# Fitting an antibody to the helices and strands of an ABM domain

This site on a bacterial ABM domain-containing protein poses a mixed chemical problem. Its strands carry acidic and basic side chains among hydrophobic ones, while the neighbouring helical surface offers aromatic rings, a methionine and small polar groups. An antibody has to cover the greasy parts without stranding charges away from water or a partner.

Target sequence: MVGFEILVKIEPEKRAEFLQAFEMFKQIDRQNDSRIDLELFEEVQGPNTFLWMEHWDNGESLSSYYSNNKFISMMGAIEVLGQLIHKRSFKISKENEHA

Starting antibody Fv: VH: EVKLEESGGGLVQPGGSMKLSCAASGFDFSLSMMDWVRQSPEKGLEWVAEILSKSYNYAIHYAESVKGRFTVSRDDSKSSVYLQMNSLRAEDTGIYYCSGASYNYWGQGTLVTVSA VL: QVVLTQSPGIMSASPGEKVTITCSASSSVLEMYWFQQKPGTSPKLWIYSNNVLASGVPARFRGSGSGTSYSLTISRMEAEDAATYYCQQHGEDSRTFGGGTKLEIK

Predicted structure:
């Protein structure tokens, strides 16, 4: 299992625009059985700080998703509406599934 | 707007020690992961170390070539990251950059020369 | 450890030509970053997550690839594109740069 996390800080005046863009992104990008989940979290003590997390069943599908025009467009929107704080891709091995 | 400024480079003998500093402004340093990257004519760009934010318990990773000799640290109250370099070798010679927010921000670099 | 091999090491292109720079990994990687560097300056993030252009990067640039084979393409070379380009793979706790490709204007 593989995934990524993207931590962003959105300008306060751009919050509504960001949330609307992300909802549109989720609706349009509903395909591919290899995606396990997609979540957007907001940090409780950091308003307008959002964590976008996705889990995928394999690395090939995730790597192909990075080339998807919808993913690329959403990353572009983030750079206009706020600041990228970090991005991390990760792998979860079968040995770690017991936790 | 965003500014990263490295300092502390210079000339040092093999086996010596040196501490690099990087002062940051214009972004949320305390939420950001920070990296050290070095560059030499012989090896090009080489990742040295990363230090994650408080949310990740300040987790640290090193390149194998520097593990055990270099120590990265950060002080969020000063928006600064540091690289303590010990047991320096000729192959450690290069320009040392600090970088932040998954490589979106870079300093100008500080030159470290390890020579007898 | 993943080894990245960039090809070619040096190349020249005339204005308006299509340019392709390749980056081959010794084992499959999830994510490739690309950096541009001009003499006397710091590296700049150019392309991240395989194909996302960093802020301010012209639309003539494109990244592509998956697994062990990645490329950076310029649809029409411009004089300002002359620079050295580095690929970088991202693992969970390690990063590896390629050796660089120096792109010159003819």
């Amino acid at each position: 299992m593989v995934g990524f996390e993207i931590l962003v800080k959105i300008e306060p005046e751009k919050r509504a625009e960001f949330l609307q863009a992300f909802e549109m992104f989720k609706q349009i990008d509903r395909q591919n059985d290899s995606r396990i989940d997609l979540e957007l979290f907001e940090e409780v003590q950091g308003p307008n700080t959002f964590l976008w997390m996705e889990h995928w069943d394999n690395g090939e599908s995730l790597s192909s998703y990075y080339s998807n025009n919808k993913f690329i467009s959403m990353m572009g929107a983030i750079e206009v509406l706020g600041q990228l704080i970090h991005k991390r891709s990760f792998k979860i091995s079968k040995e770690n599934e017991h936790a | 707007e965003v500014k990263l400024e490295e300092s502390g480079g210079g000339l040092v003998q093999p086996g010596g020690s040196m501490k690099l500093s990087c002062a940051a402004s214009g972004f949320d340093f305390s939420l950001s992961m920070m990296d050290w990257v070095r560059q030499s004519p012989e090896k090009g760009l080489e990742w040295v170390a990363e230090i994650l934010s408080k949310s990740y318990n300040y987790a640290i990773h090193y390149a194998e070539s520097v593990k055990g000799r270099f120590t990265v640290s950060r002080d969020d109250s000063k928006s600064s990251v540091y690289l303590q370099m010990n047991s320096l070798r000729a192959e450690d010679t290069g320009i040392y950059y600090c970088s932040g927010a998954s490589y979106n921000y870079w300093g100008q670099g500080t030159l470290v020369t390890v020579s007898a | 450890q993943v080894v990245l091999t960039q090809s070619p090491g040096i190349m020249s292109a005339s204005p308006g030509e299509k340019v392709t720079i390749t980056c081959s990994a010794s084992s499959s990687v999830l994510e490739m970053y690309w950096f541009q560097q001009k003499p006397g300056t710091s590296p700049k993030l150019w392309i991240y997550s395989n194909n996302v252009l960093a802020s301010g990067v012209p639309a003539r640039f494109r990244g592509s690839g998956s697994g062990t084979s990645y490329s950076l393409t310029i649809s029409r070379m411009e004089a300002e594109d002359a620079a050295t380009y580095y690929c970088q793979q991202h693992g969970e706790d390690s990063r590896t740069f390629g050796g660089g490709t120096k792109l010159e204007i003819k």

Every structure and effect described here was computed, not measured. Numbering is sequential along each chain. Antibody residues are marked VH or VL, and unmarked residues belong to the target.

In the starting model, VH lay against the strands, reaching E5, K9 and the stretch from I85 to R88. VL met the helical residues from G59 to E79, along with V2, K87 and S89. Each variant was built on, and compared with, the current lead.

## The heavy-chain loops and the strands

The first variant combined VH S102D and VH Y105K, both in CDR-H3, and was predicted to be beneficial. The serine had rested on H86 and hydrogen-bonded to the K87 backbone. The aspartate lay against L84 and H86 and made a backbone-to-backbone hydrogen bond with I85, while VH 105 went from grazing Q83 to no steady contact. A better fit along the strand may explain the gain, though neither mutation was tested alone. Both were carried forward.

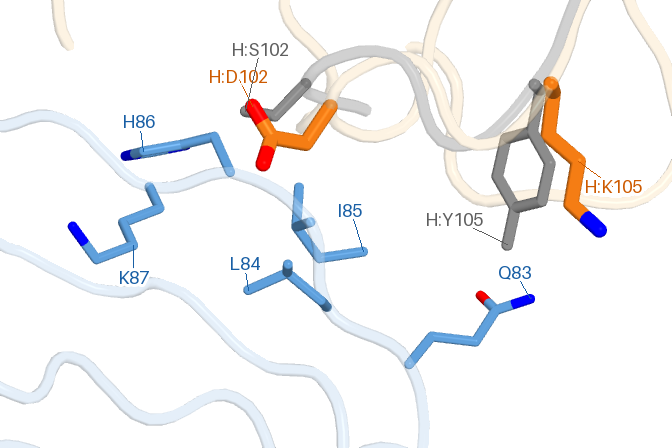
VH S102D and VH Y105K beside the Q83–K87 stretch, with old side chains in gray, new ones in orange and target residues in blue. Each close-up shows one of several predicted models, with close polar atoms joined by dashes; some don't hold up in repeat predictions, and the text doesn't count them.

Pairing VH D28N with VH L31Y in CDR-H1 was predicted to be deleterious. Neutral asparagine could not keep the aspartate's salt bridge with K9, and the tyrosine settled on E43, away from the residues the leucine had brushed. The pose shifted, gaining salt bridges to R88 but losing VL contacts with M75, F90 and K91.

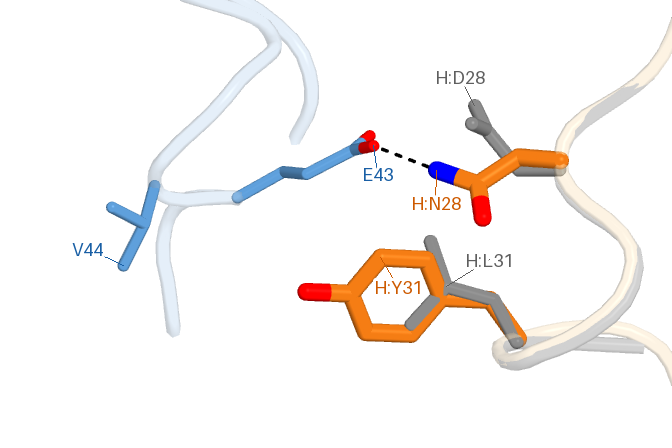
VH L31Y and VH D28N near E43 and V44, with the old antibody laid onto the new pose.

VH M33F with VH N104Q was predicted to be beneficial. In CDR-H1, phenylalanine covered H86 and R88 as methionine had, and a flat ring may suit their planar side chains better. In CDR-H3, glutamine, one carbon longer than asparagine, turned a faint contact with L84 into a hydrogen bond to its backbone. Either change could have been responsible, and both joined the current lead.

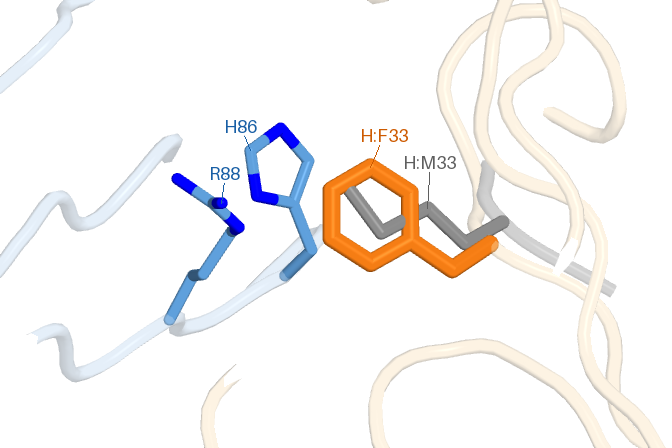
VH M33F with H86 and R88.

## The light chain between helix and strand

For VL L30F with VL S55D, the predicted effect was deleterious. The CDR-L1 leucine had touched V2, G59, S89 and K91, with its backbone hydrogen-bonded to S63. Phenylalanine picked up F90 but let go of G59 and S63, and CDR-L2 lost contacts with S63, Y66 and K87. VL 55 only skimmed E79 in either form, so the ring's bulk seemed the likelier cause.

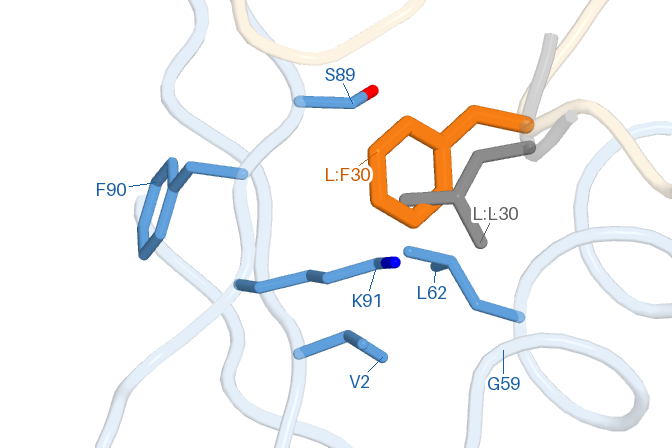
VL L30F among V2, G59, L62, S89, F90 and K91.

VH L31V together with VL S49E was predicted to be strongly deleterious. The leucine had made only glancing contacts, whereas the CDR-L2 serine had hydrogen-bonded to K87. Glutamate might seem a natural partner for lysine, but the variant could not be placed confidently on the target, leaving no contacts to explain the result.

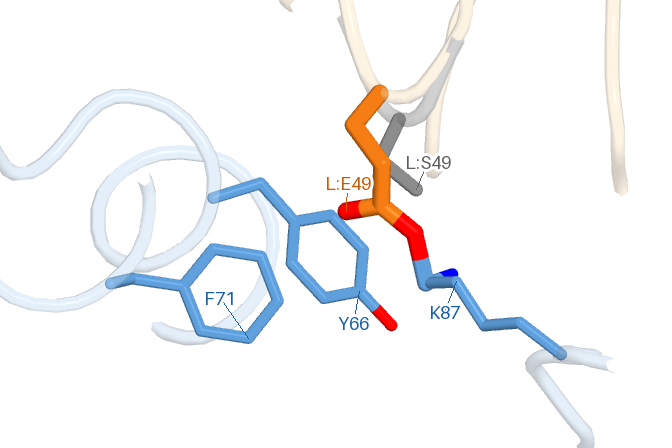
VL S49E with Y66, F71 and K87.

The combination of VL L30A and VL L53I was predicted to be strongly deleterious. Alanine kept only K91 from the leucine's set of partners, while VL 53 remained at the fringe of E79. The small methyl group probably could not span the space between helix and strands.

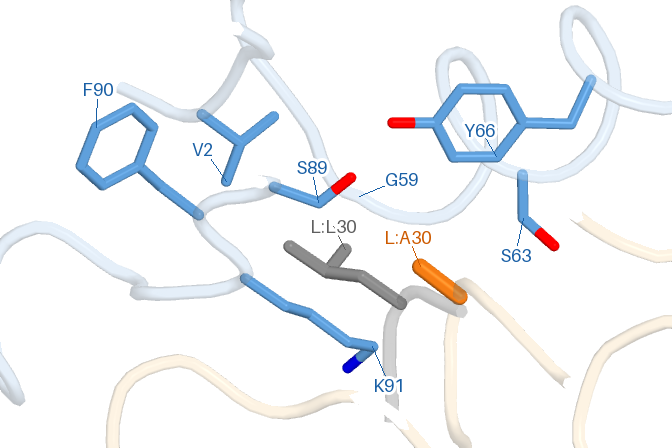
VL L30A with V2, G59, S63, Y66 and S89–K91.

A strongly deleterious prediction followed for VH S32L with VL L30D. Aspartate kept G59 and the backbone bond to S63 but abandoned V2, S89 and K91, while VH 32 stayed marginal. The antibody moved, losing its links to K9, M75 and the L84 backbone. With a larger, a smaller and a charged replacement all faring worse, leucine's size and greasiness appeared to suit VL 30, although each test included a second mutation.

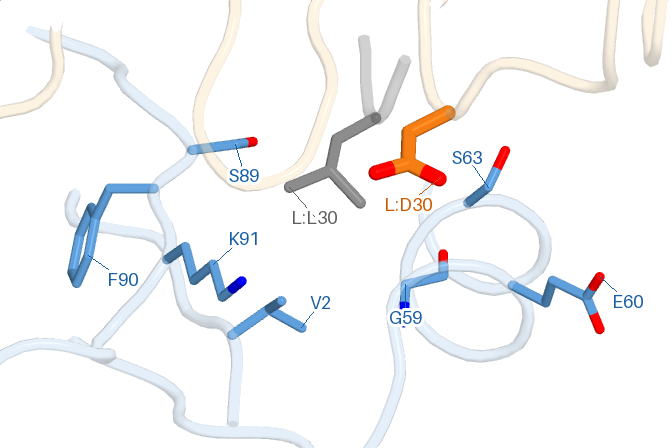
VL L30D with V2, G59, E60, S63 and S89–K91.

## Charged and polar contacts across the site

VH D28N combined with VH Y56V was predicted to be strongly deleterious. The aspartate had engaged K9 and Q83, but asparagine held nothing steadily. The CDR-H2 tyrosine had hydrogen-bonded to E5 and leaned on H86, whereas valine, short and nonpolar, ended up on F90 in a shifted pose. Removing two polar anchors together plausibly let the heavy chain slide.

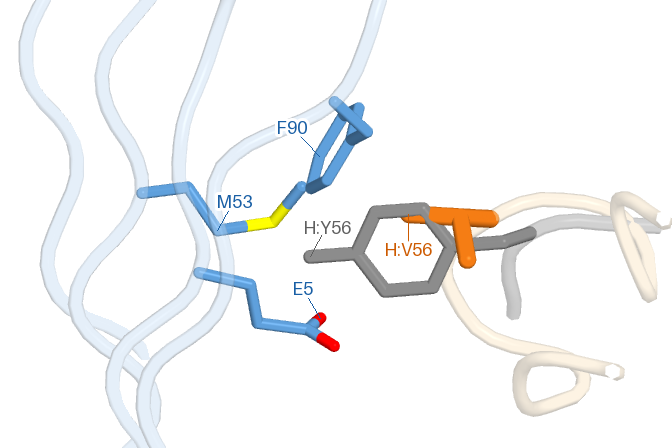
VH Y56V with E5, M53 and F90, with the old antibody laid onto the new pose.

The variant carrying VH D102E and VL S49R was predicted to be strongly deleterious. Where aspartate by now only brushed the strand, the longer glutamate reached R88 and bonded to the K87 backbone. Arginine, however, gave up the serine's bond to K87 and lay on M75, and the shifted antibody lost contacts with V2 and S63. Since glutamate at VL 49 had also accompanied a steep decline, that position may have little room for a long, charged side chain.

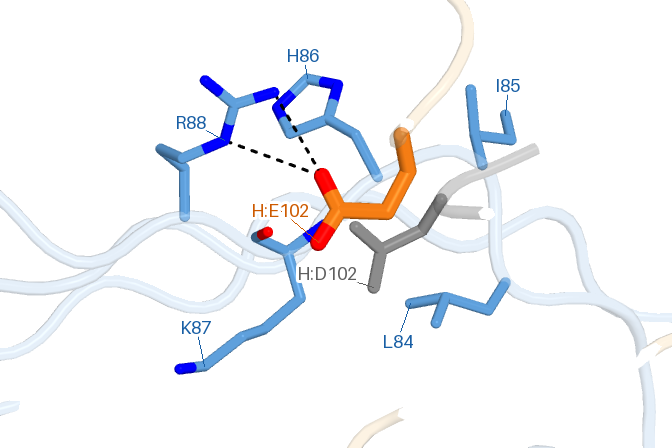
VH D102E along L84, I85, H86, K87 and R88.

Introducing VH L31V with VL S28Y was predicted to be deleterious. Valine packed against I85, and the CDR-L1 tyrosine replaced a faint touch on K91 with hydrogen bonds to S63 and the backbone of G59 and E60. Meanwhile VL N50 lost its hold on S63 and Y66, so the tyrosine may have displaced useful contacts as it made its own.

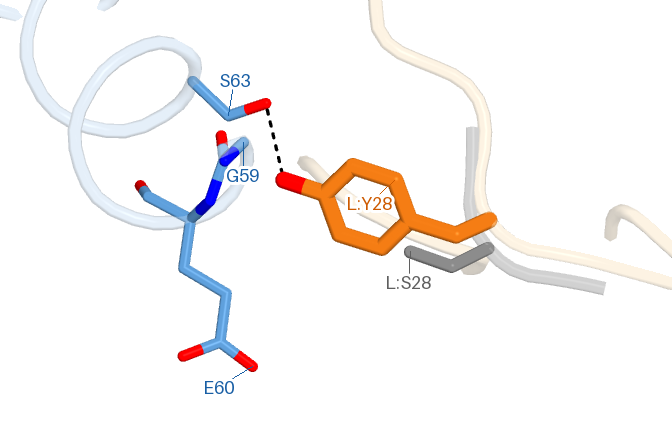
VL S28Y against G59, E60 and S63.

VH A101S with VH Q104R was predicted to be neutral, leaving the current lead in place. Serine, like alanine, barely met the strand. Arginine traded the hydrogen bond to the L84 backbone for packing on L84 and a salt bridge with E79, while VL N50 lost its bonds to S63. The gains and losses apparently balanced.

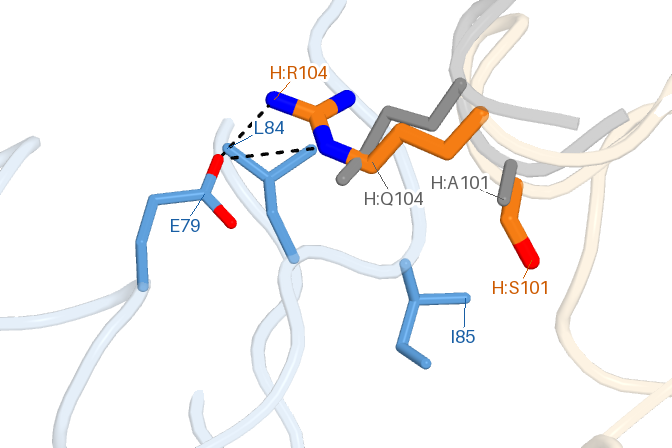
VH Q104R and VH A101S near E79, L84 and I85.

On its own, VH Y56R was predicted to be neutral and was not kept. Arginine replaced the tyrosine's hydrogen bond to E5 with a salt bridge and gave up the packing on H86, while other residues gained contacts with R88. Set beside valine, this suggested that reaching E5 with a polar group mattered more than having a ring.

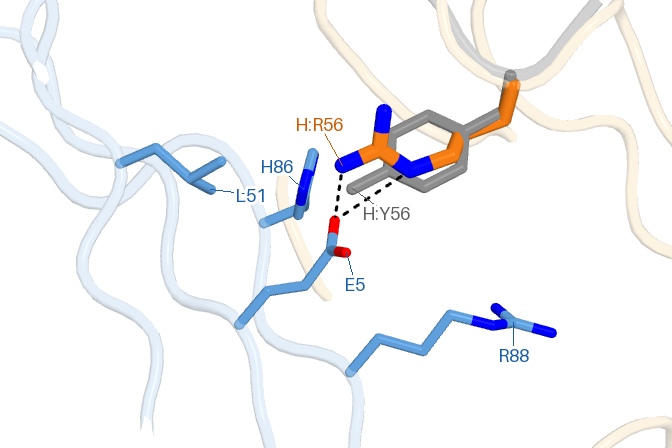
VH Y56R with E5, L51, H86 and R88.

## Around L84 and the helical face

VH L31A with VL Y48V was predicted to be strongly deleterious. The framework tyrosine had covered M75 and L84 and hydrogen-bonded to E79. Valine retained only L84, and alanine at VH 31 made no steady contact. The pose changed, breaking the K9 salt bridge and the bond to the L84 backbone.

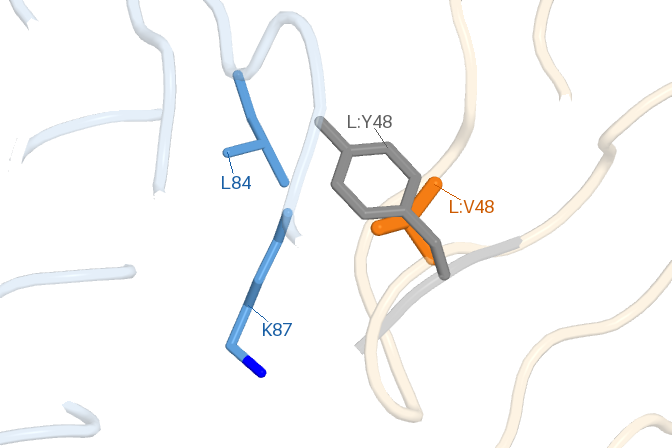
VL Y48V near L84 and K87, with the old antibody laid onto the new pose.

For VL Y48F with VL L53K, the prediction was neutral, and the current lead stood. Phenylalanine still covered M75 and L84 but had no hydroxyl for E79, and the lysine found no steady partner where leucine had grazed E79. Together with the valine result, this implied that the ring was the valuable part of VL Y48.

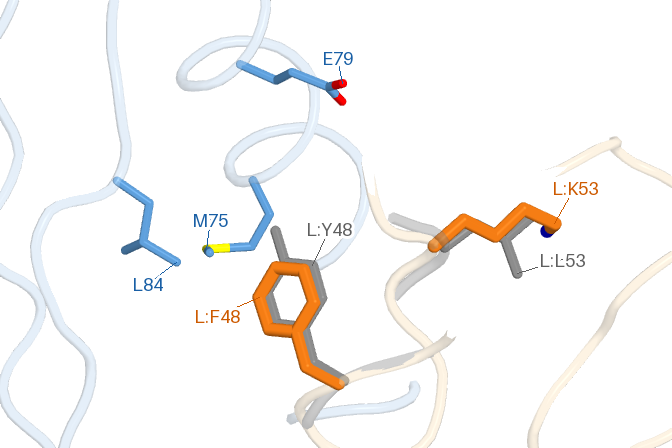
VL Y48F and VL L53K beside M75, E79 and L84.

Combining VH Y56V with VH Q104N was predicted to be strongly deleterious. Valine again left E5 and H86 for F90, and the shorter asparagine lost the bond to the L84 backbone. The pose shifted and the K9 salt bridge broke even with VH D28 intact. Both valine variants moved in similar ways, pointing to VH 56 as a likely anchor.

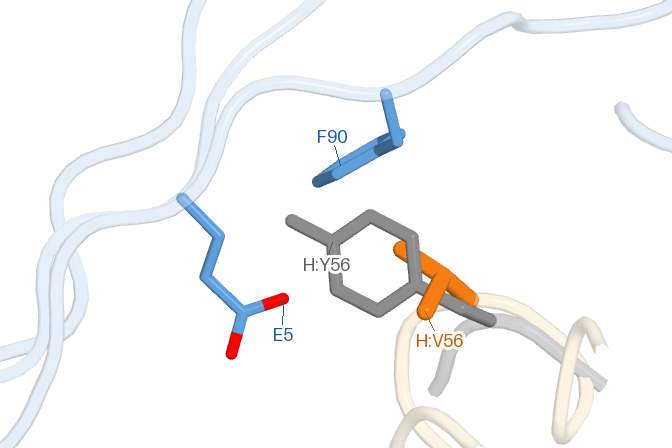
VH Y56V with E5 and F90, with the old antibody laid onto the new pose.

The single mutation VL N51A in CDR-L2 was predicted to be beneficial and became the current lead. Asparagine had rested on I72, whereas alanine sat against S67. VL E31 gained packing on K87, while VL S49 lost its hydrogen bond to that lysine. Removing a polar amide from beside a hydrophobic side chain may have helped, though the contacts alone did not settle the reason.

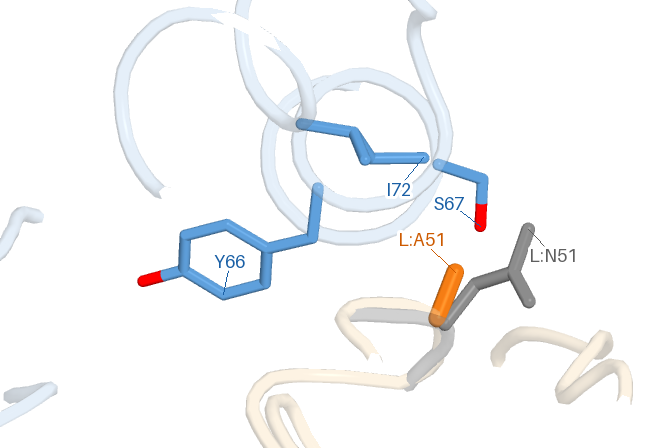
VL N51A with Y66, S67 and I72.

## What this target wants

The best design carried VH M33F, S102D, N104Q and Y105K, plus VL N51A. It had a confidently modelled interface and was predicted to be far better than the starting antibody.

Final antibody Fv: VH: EVKLEESGGGLVQPGGSMKLSCAASGFDFSLSFMDWVRQSPEKGLEWVAEILSKSYNYAIHYAESVKGRFTVSRDDSKSSVYLQMNSLRAEDTGIYYCSGADYQKWGQGTLVTVSA VL: QVVLTQSPGIMSASPGEKVTITCSASSSVLEMYWFQQKPGTSPKLWIYSNAVLASGVPARFRGSGSGTSYSLTISRMEAEDAATYYCQQHGEDSRTFGGGTKLEIK

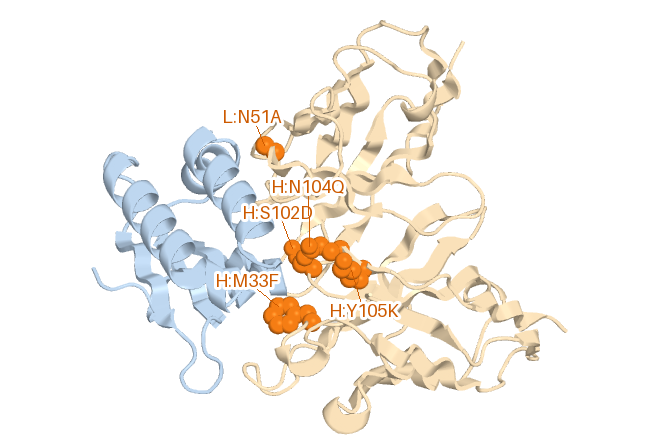
The whole final complex, with the target in pale blue, the antibody in pale orange and side chains that differ from the start as orange spheres.

On the heavy chain, the predictions favored an acid at VH 28 for K9, a ring at VH 33 over H86 and R88, and a long polar side chain at VH 56 for E5. They also favored aspartate at VH 102 and glutamine or arginine at VH 104, both beside L84.

On the light chain, they favored leucine at VL 30 between helix and strands, an aromatic ring at VL 48 over M75 and L84, and small residues at VL 49 and VL 51. VL E31 paired with K87, VL N50 lay on Y66, VL V52 covered I72 and M75, and VL E92 paired with R88, though these positions were never varied.

The predictions argued against shrinking VL 30, VL 48 or VH 56, adding bulk or charge at VL 30 or VL 49, and neutralizing VH 28, with the caveat that these changes were all tested in pairs. Extra salt bridges to R88 were a poor guide, since they often appeared in shifted poses that had lost contacts elsewhere. The favored designs held the strands and the helical face together.